# An antibody Fv against a Cellulomonas DUF86 protein

The target is a DUF86 domain-containing protein from Cellulomonas, and the sequence used may represent just one domain of it.

Target sequence: MTRTPVHHVEDALEHLGVVRSHLDHVPTQAGLALDAVCMRLSAAIESIGRLPGPMRDAVCSGKWDRARGLRNRLVHGYESVEPAEVLRALERELDPLERGLHDAATPS

Starting Fv: VH: QVQLRESGPGLVKPSQTLSLTCTVSGDSITTRGRQWNWIRQRPGRGLEWIGYIAASGRTKYNPSLRSRIAISLETAKNQLSLRLSSVSAADTAIYYCARGVSFYSPDHYYFYFDFWGQGTLVTVSS VL: DIQMTQSPSSLSASVGDRVTITCRASHNVRSRLNWYQQKPGKAPKLLIYAASSLQSGVPSRFSGSGSRTDFTLTISSLQPEDFAAYYCQQTFYYPWTFGQGTRLEIK

The predicted pose of the binder on its target:
Amino acid sequence: MTRTPVHHVEDALEHLGVVRSHLDHVPTQAGLALDAVCMRLSAAIESIGRLPGPMRDAVCSGKWDRARGLRNRLVHGYESVEPAEVLRALERELDPLERGLHDAATPS
Amino acid sequence: QVQLRESGPGLVKPSQTLSLTCTVSGDSITTRGRQWNWIRQRPGRGLEWIGYIAASGRTKYNPSLRSRIAISLETAKNQLSLRLSSVSAADTAIYYCARGVSFYSPDHYYFYFDFWGQGTLVTVSS
Amino acid sequence: DIQMTQSPSSLSASVGDRVTITCRASHNVRSRLNWYQQKPGKAPKLLIYAASSLQSGVPSRFSGSGSRTDFTLTISSLQPEDFAAYYCQQTFYYPWTFGQGTRLEIK
Repeated sequence: MTRTPVHHVEDALEHLGVVRSHLDHVPTQAGLALDAVCMRLSAAIESIGRLPGPMRDAVCSGKWDRARGLRNRLVHGYESVEPAEVLRALERELDPLERGLHDAATPS
Repeated sequence: QVQLRESGPGLVKPSQTLSLTCTVSGDSITTRGRQWNWIRQRPGRGLEWIGYIAASGRTKYNPSLRSRIAISLETAKNQLSLRLSSVSAADTAIYYCARGVSFYSPDHYYFYFDFWGQGTLVTVSS
Repeated sequence: DIQMTQSPSSLSASVGDRVTITCRASHNVRSRLNWYQQKPGKAPKLLIYAASSLQSGVPSRFSGSGSRTDFTLTISSLQPEDFAAYYCQQTFYYPWTFGQGTRLEIK
């Protein structure tokens, strides 16, 4: 009852909003801000993973396996994740993810 | 005191590109935690958010206009610009620039427009 | 796009009246709801951000409340300078969207 697809979309958007806010305020000490970004990014991907499969795949533009792989590395192998890799992924994927989530929340 | 002022041609012909500049004083467009927005008010249509550019150069555009918009910064002049291509009469509006502020805390974020320019009317007509 | 519906679309009131304007979002926007005032021929002015936070320099007779989908702007004792249009705005979903406006007129 309390865990509808729309709730997962809203949670993911909240986390990505925090990611975007961090990116707007990132100081020269990128390490601490990057840790917060990675924590919120992994939480957003977790929320996306709770969506029904067709909706999840549409949100990720068919790239769910890549998103899950990134989340798994952030959670289980964080020390080996290069900061530049995360920032490049966000440069490419943050806007498409937000659009996919908005479309999932506002179907025609 | 922060002030924004829009400038540009008041008349643009259909199919051409609308180009506007917003000059900022009392603040720097390179200061983090701010987004520089364009909003328009079409007759009978109320307020419509066009998009923003952050100090980093990252842009976010209204999907309804995305294919026609370019927002950019001119840091040497402390200005932002709007280009809207392929205009029609439907693009006739008062155009505002506005400072967007993102409130930051570890758990929350908020966006709001705390300073607006006076607006400039752009008419699209033959 | 998230629809923001204001009620009423217009109203007439007298100086000293208590006025309530509502804003309903088509989807949960959490507390990402702002209120703006716009006088004829002027740019909008921020009154309330984050649903209930009063912007610096705005008189305390203005207050905001609500969360999720239902929001209210209240003017506790209407002053002559308060006759204007009022707009809500959500900033949770992109694109950010405004309500259609409420025009407050002198009775």

The site was mostly helical, running from E10 to H25 and taking in R40 and the stretch from D95 to T106. Numbering is sequential along each chain. Antibody residues are prefixed VH or VL, and all others belong to the target.

All structures were computed, and every effect reported here rests on a model's assessment of the interface rather than on a measurement. Each mutant was built on, and compared with, the best design up to that point, called the template.

## The outer loop contacts

Per the model, VH G33T/VL N28D probably impaired recognition of the target severely, and the mutant could not be placed reliably. VH G33 in CDR-H1 had formed a backbone-to-backbone hydrogen bond with D24, while VL N28 in CDR-L1 had rested against E10. A branched threonine may have distorted the heavy-chain loop, or aspartate may have been repelled by E10.

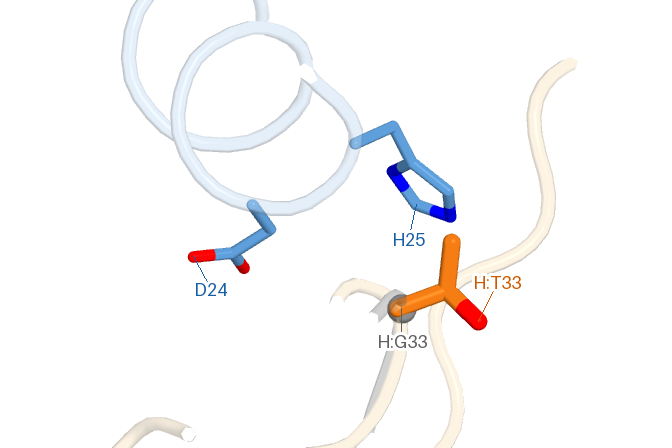
VH G33T near D24 and H25, overlaid on the template's pose, with the old side chain gray, the new one orange and target residues blue. Dashes in these pictures mark polar contacts in a single prediction; the description keeps to bonds found in a majority of the models.

## CDR-H3 and CDR-L3 on the helices

With VH Y109R/VL Y93L in place, predicted binding was far weaker than for the template, with no dependable pose. VH Y109 had covered E14, G17 and V18, and VL Y93 had lain against L13, H102 and A105. Both patches offer nonpolar surface suited to a broad ring, so either loss could have been responsible.

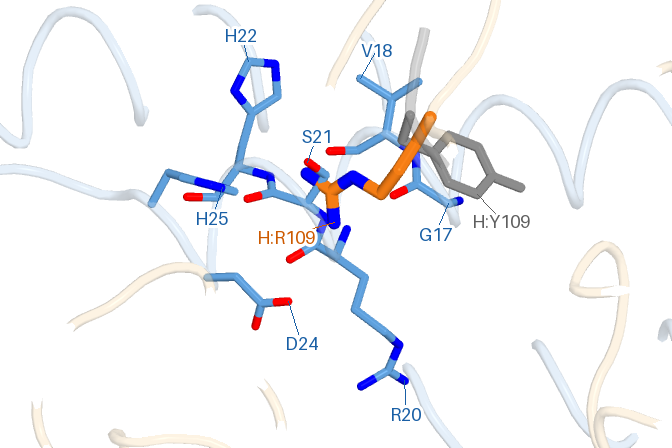
VH Y109R overlaid on the template's pose, beside G17, V18, R20, S21, H22, D24 and H25.

VL Y94T was modeled next, and it appeared to impair binding. The tyrosine's backbone had hydrogen-bonded to H102, which threonine only grazed. The VL R30 salt bridge to E14 and the VL Y93 contact with A105 also disappeared. Since threonine offers the same backbone groups, the ring presumably helped to position CDR-L3.

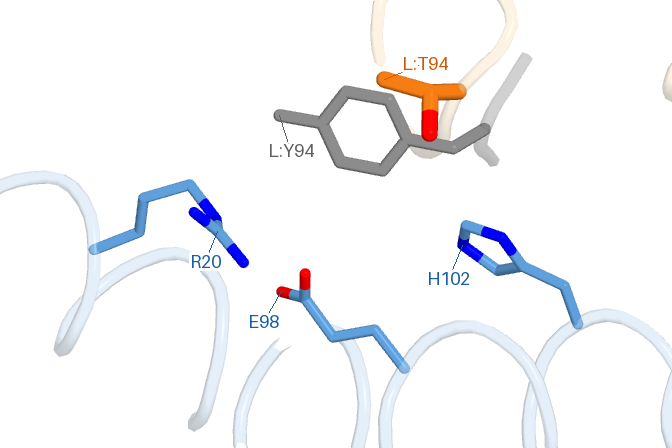
VL Y94T with R20, E98 and H102.

From what the model said, VH Y104L/VL F92T likely diminished binding greatly, leaving the pose uncertain. VH Y104 had sat against S21, H22 and H25 and hydrogen-bonded to H22, which a leucine side chain cannot do. VL F92 had covered E10 and L13, where threonine offers much less surface. The two effects could not be separated.

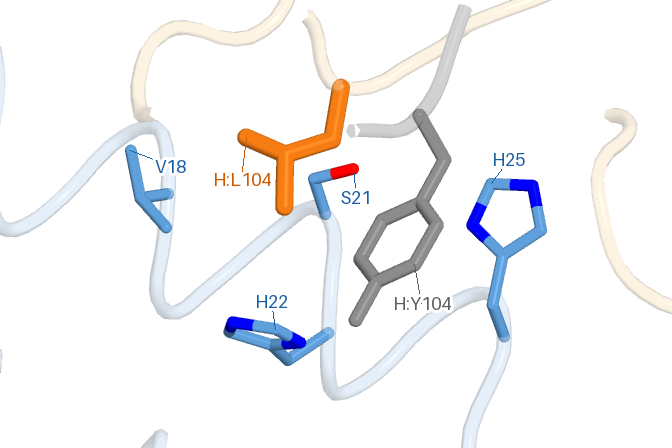
VH Y104L overlaid on the template's pose, beside V18, S21, H22 and H25.

## CDR-H2 and its neighbors around D24 and H25

With VH A54Y in place, the binder was predicted to underperform the template badly, and no trustworthy complex emerged. The alanine had only just reached D24. Losing so light a contact seemed unlikely to explain the result, which suggested that there was no room for a ring here.

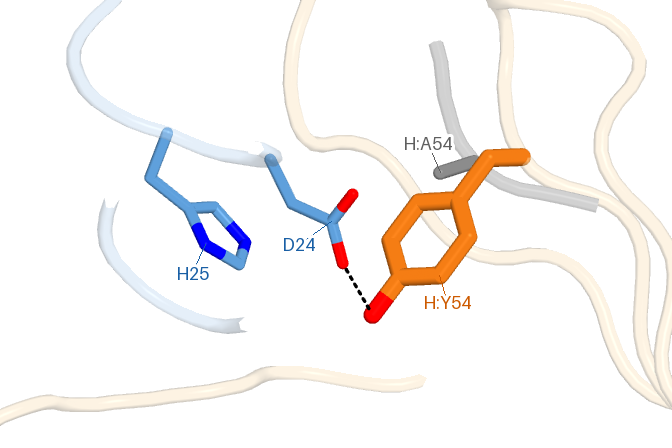
VH A54Y with D24 and H25.

Per the model, VH Y52F/Y109R probably did serious harm to recognition, again without a reliable pose. VH Y52 had been in marginal contact with R20 and lost only its hydroxyl, while VH Y109 gave up its ring over E14, G17 and V18. Arginine at VH 109 was common to two poor mutants, making it a suspect, although it was never tested alone.

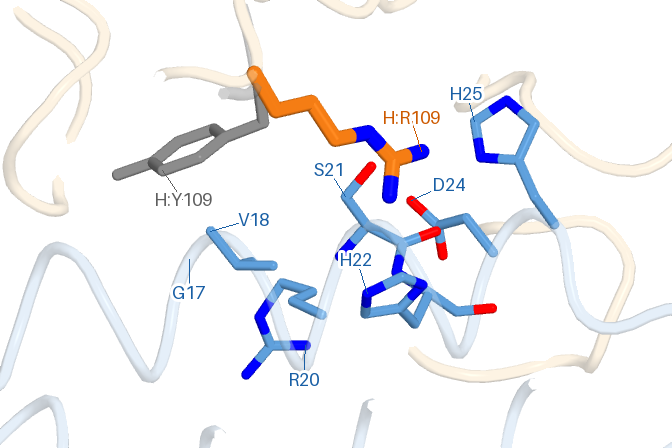
VH Y109R from the pair with VH Y52F, overlaid on the template's pose near G17, V18, R20, S21, H22, D24 and H25.

With VH A55N/F111Y in place, predicted binding was stronger than for the template, and this mutant replaced it. VH A55 had made no consistent contact, whereas the asparagine amide hydrogen-bonded to H25. In CDR-H3, VH 111 went from brushing D24 to brushing G17, S21 and H25.

The hold on D24 also shifted from CDR-H1 to CDR-H2. VH Y52 now hydrogen-bonded to it and, along with VH A54, lay against it. VH R32 and VH G33 let go of D24, and VH R32 lost its bond to the L23 backbone. Either change could have driven this rearrangement.

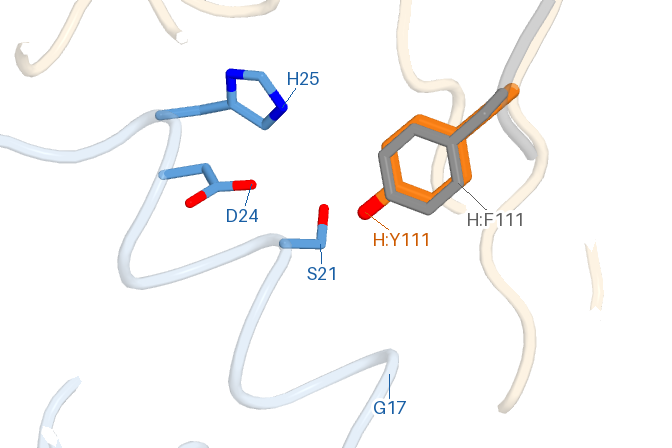
VH F111Y with G17, S21, D24 and H25.

The model was then given VH Y52H, which appeared to impair binding sharply. Histidine kept neither the tyrosine's hydrogen bond nor its packing with D24, probably because it was too short. VH A54, VH N55 and VH S56 lost contacts with D24 or H25 as well. Hydrogen bonds from VH G33 and VH Q35 to D24, and from VH S102 to H25, evidently did not compensate.

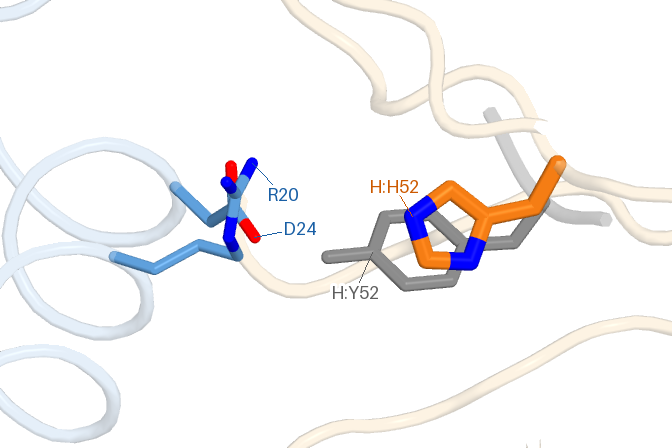
VH Y52H with R20 and D24.

From what the model said, VH Y52L likely diminished binding greatly, and its placement was unresolved. Leucine has neither a ring to lay against D24 nor a hydroxyl to bond with it. Together with the histidine result, this suggested that the position needed tyrosine's combination of reach and polar tip.

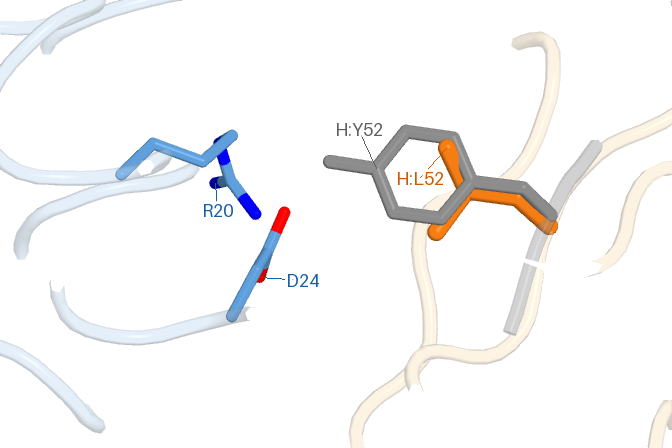
VH Y52L overlaid on the template's pose, beside R20 and D24.

## CDR-H3 and CDR-L1 along the H7–V18 helix

With VH D107H/H108P in place, the binder was predicted to outbind the template, and both changes were carried forward. VH D107, originally salt-bridged to R40, had by then been only skimming E14 and R40, and histidine made no lasting contact. VH H108 had hydrogen-bonded to E14, while proline settled against V18.

Elsewhere, VH R58 gained contact with D24, VH P63 with R99, and VH Y111 hydrogen-bonded to H25. The contacts of VH S102 with H25, VH Y104 with V18 and VH Y109 with G17 were lost. Proline may have stiffened the loop while matching the nonpolar valine, but its share of the gain was not isolated.

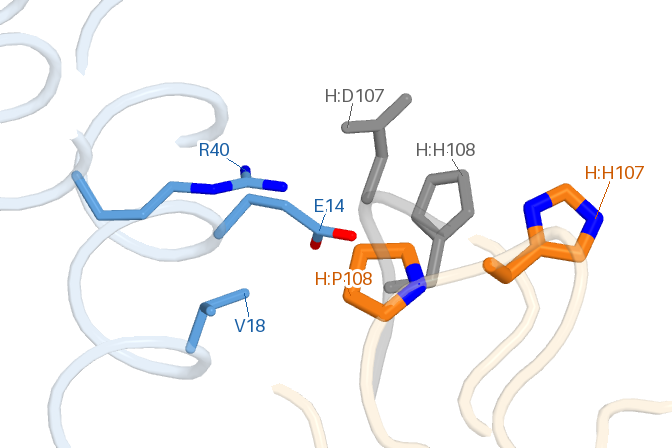
VH D107H/H108P with E14, V18 and R40.

Per the model, VL N28R probably enhanced recognition, and it joined the template. Asparagine had touched and hydrogen-bonded to E10. The longer, positively charged arginine formed a salt bridge with E10 and reached H7 for packing and a hydrogen bond. VL R30 also gained a salt bridge with E10 and contact with E14. Positive charge seemed to suit this acidic patch, consistent with the poor showing of the mutant containing VL N28D.

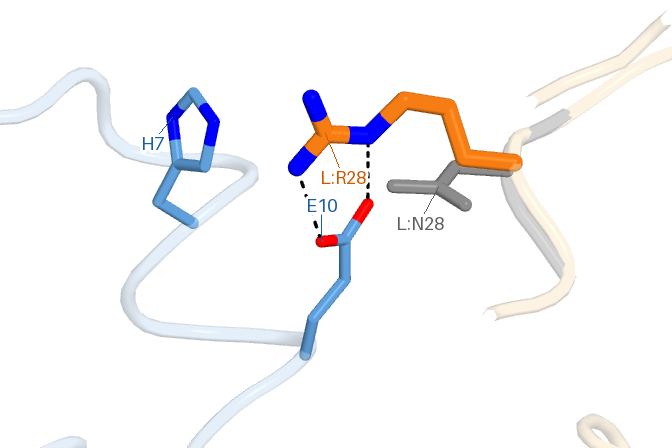
VL N28R with H7 and E10.

## The heavy chain around R20–V26

With VH G33D/K60Q in place, predicted binding was much weaker than for the template. VH 33 only grazed H25 before and after. VH K60 in CDR-H2 had lain against R20, despite their like charges, and formed salt bridges with D95 and E98. Neutral glutamine lost those bridges and hardly reached R20. VH Y52 also stopped packing against D24, and VL R30 against E14, though VH Q35 gained contact with H25 and VH P108 with E14. The missing charge was a plausible cause, but VH G33D may have contributed.

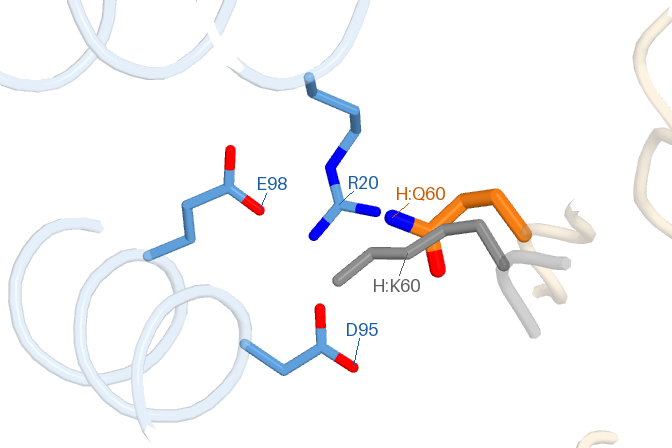
VH K60Q with R20, D95 and E98.

Modeled alone, VH Y111L appeared to impair binding heavily, and no credible pose was found. The tyrosine had touched S21 and H25 only lightly in the template, so its contacts did not explain the size of the effect. The ring may have supported the shape of CDR-H3.

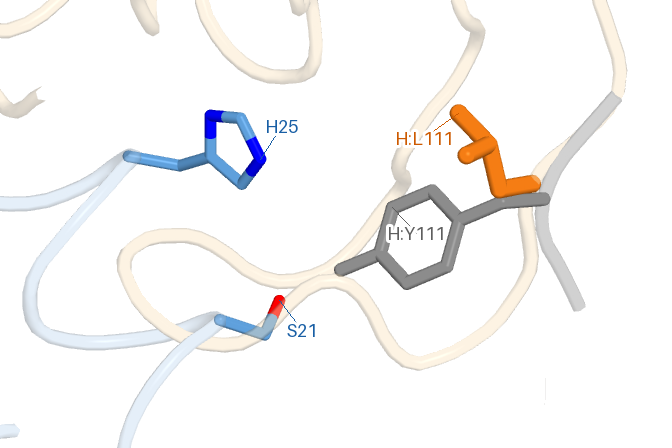
VH Y111L overlaid on the template's pose, beside S21 and H25.

From what the model said, VH N55Y/Y109F likely diminished binding by a wide margin. VH N55 had hydrogen-bonded to both the backbone and side chain of H25, whereas tyrosine merely leaned on D24 and H25. VH 109 moved from V18 and S21 to E14, G17 and V18. VH R32 traded V26 for P27, and VL R30 lost its packing with E14. The lost hydrogen bonds offered one explanation, though the missing hydroxyl at VH 109 could also have mattered.

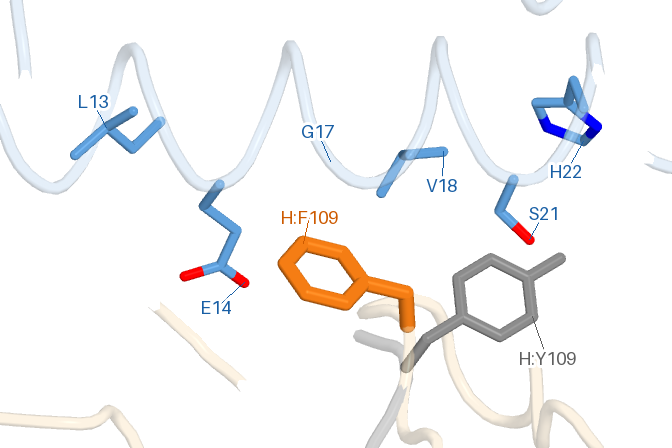
VH Y109F with L13, E14, G17, V18, S21 and H22.

With VH S56T in place, the binder was predicted to roughly match the template, which kept its serine. Threonine preserved the side-chain hydrogen bond to the D24 backbone but not the backbone-to-backbone one. It extended its packing from D24 to H25, and VH Y111 gained a hydrogen bond to S21. Either small hydroxyl side chain seemed acceptable.

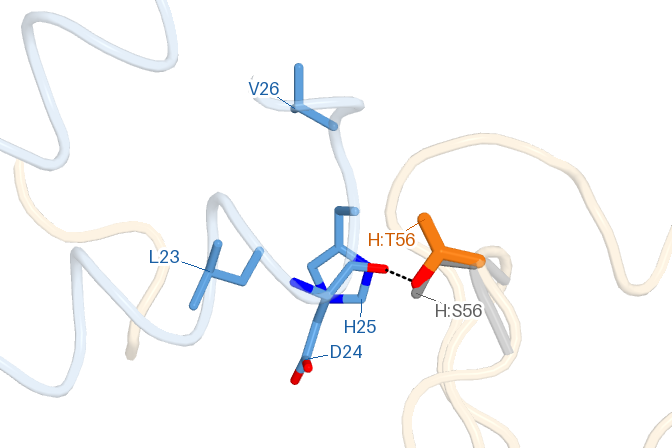
VH S56T with L23, D24, H25 and V26.

## Both flanks of the site

Per the model, the double reversion VH N55A/VL R28N probably impaired recognition severely. Alanine lost the hydrogen bonds to H25 and only brushed D24. VH S56 also lost its bonds to the D24 backbone, and VH R32 left V26. In VL, asparagine still hydrogen-bonded to E10 but gave up the salt bridge and all contact with H7. The result fitted the earlier gains without showing how the loss was divided.

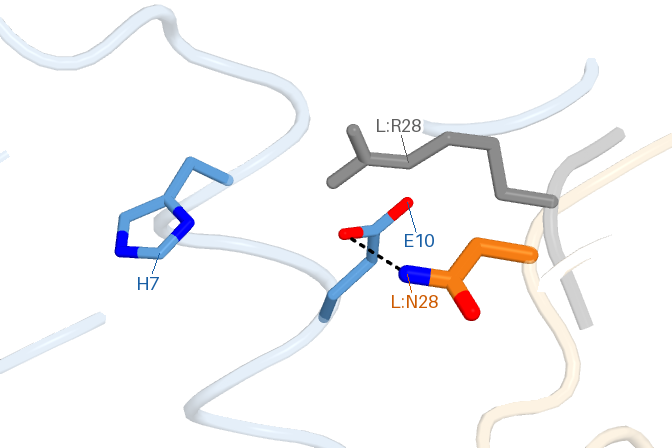
VL R28N with H7 and E10.

With VH R32W/K60R in place, predicted binding was weaker than for the template. Tryptophan sat against H25, where VH R32 had touched V26. Arginine at VH 60 stayed beside R20 and kept the salt bridge to E98, but not the one to D95. VL R30 lost packing with E14 and VL Y94 with R20, while VH Y111 gained a hydrogen bond to S21. Lysine may have fitted between the acids better, although the tryptophan could equally have been responsible.

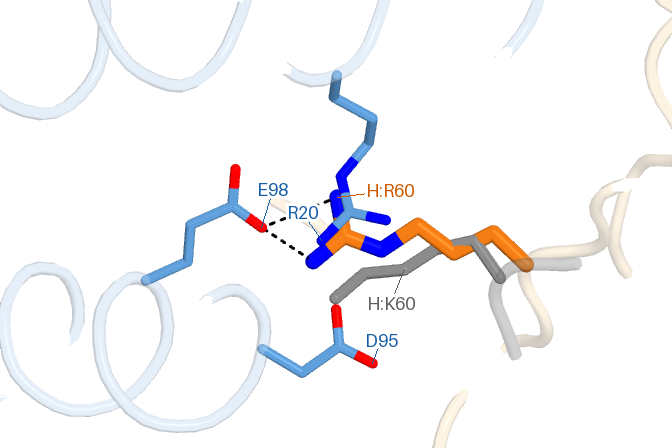
VH K60R with R20, D95 and E98.

## The interface as a whole

The best design carried VH A55N/D107H/H108P/F111Y and VL N28R. It was predicted to bind far better than the starting Fv, with a confidently modeled interface.

Final Fv: VH: QVQLRESGPGLVKPSQTLSLTCTVSGDSITTRGRQWNWIRQRPGRGLEWIGYIANSGRTKYNPSLRSRIAISLETAKNQLSLRLSSVSAADTAIYYCARGVSFYSPHPYYYYFDFWGQGTLVTVSS VL: DIQMTQSPSSLSASVGDRVTITCRASHRVRSRLNWYQQKPGKAPKLLIYAASSLQSGVPSRFSGSGSRTDFTLTISSLQPEDFAAYYCQQTFYYPWTFGQGTRLEIK

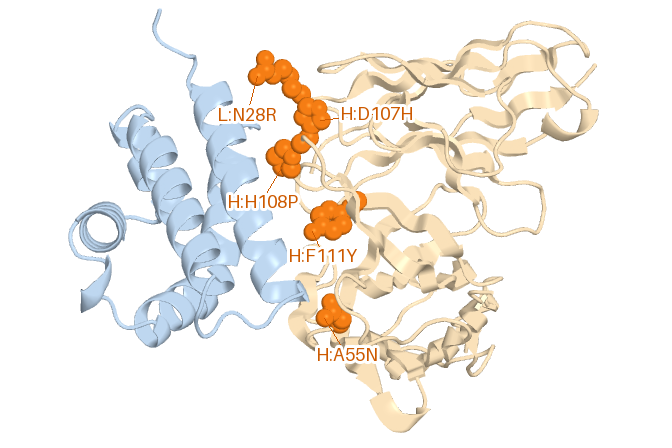
The final complex, with the target pale blue, the binder pale orange and side chains that differ from the start as orange spheres.

The predictions favored positive charge facing E10, D11 and E14, supplied by arginines at VL 28, 30 and 32. Aromatics at VL 92, 93 and 94 covered the surface around L13 and H102, with the clearest evidence for VL Y94.

At D24 and H25, they favored a close-fitting, hydrogen-bonding CDR-H2: tyrosine at VH 52, a small residue at VH 54, asparagine at VH 55, and serine or threonine at VH 56. VH R58 paired with D24 and E91, and VH K60 with D95 and E98. In CDR-H3, the preferred arrangement had proline at VH 108, tyrosine at VH 109 over V18 and S21, and a ring at VH 111.

Changes to avoid were bulk at VH 54 and smaller replacements for the tyrosines at VH 52, VH 111 and VL 94, even where direct contact looked light. Less certainly, because they were tested only in pairs, the predictions also disfavored an acid facing E10, arginine at VH 109, and replacing VH G33 or VH K60.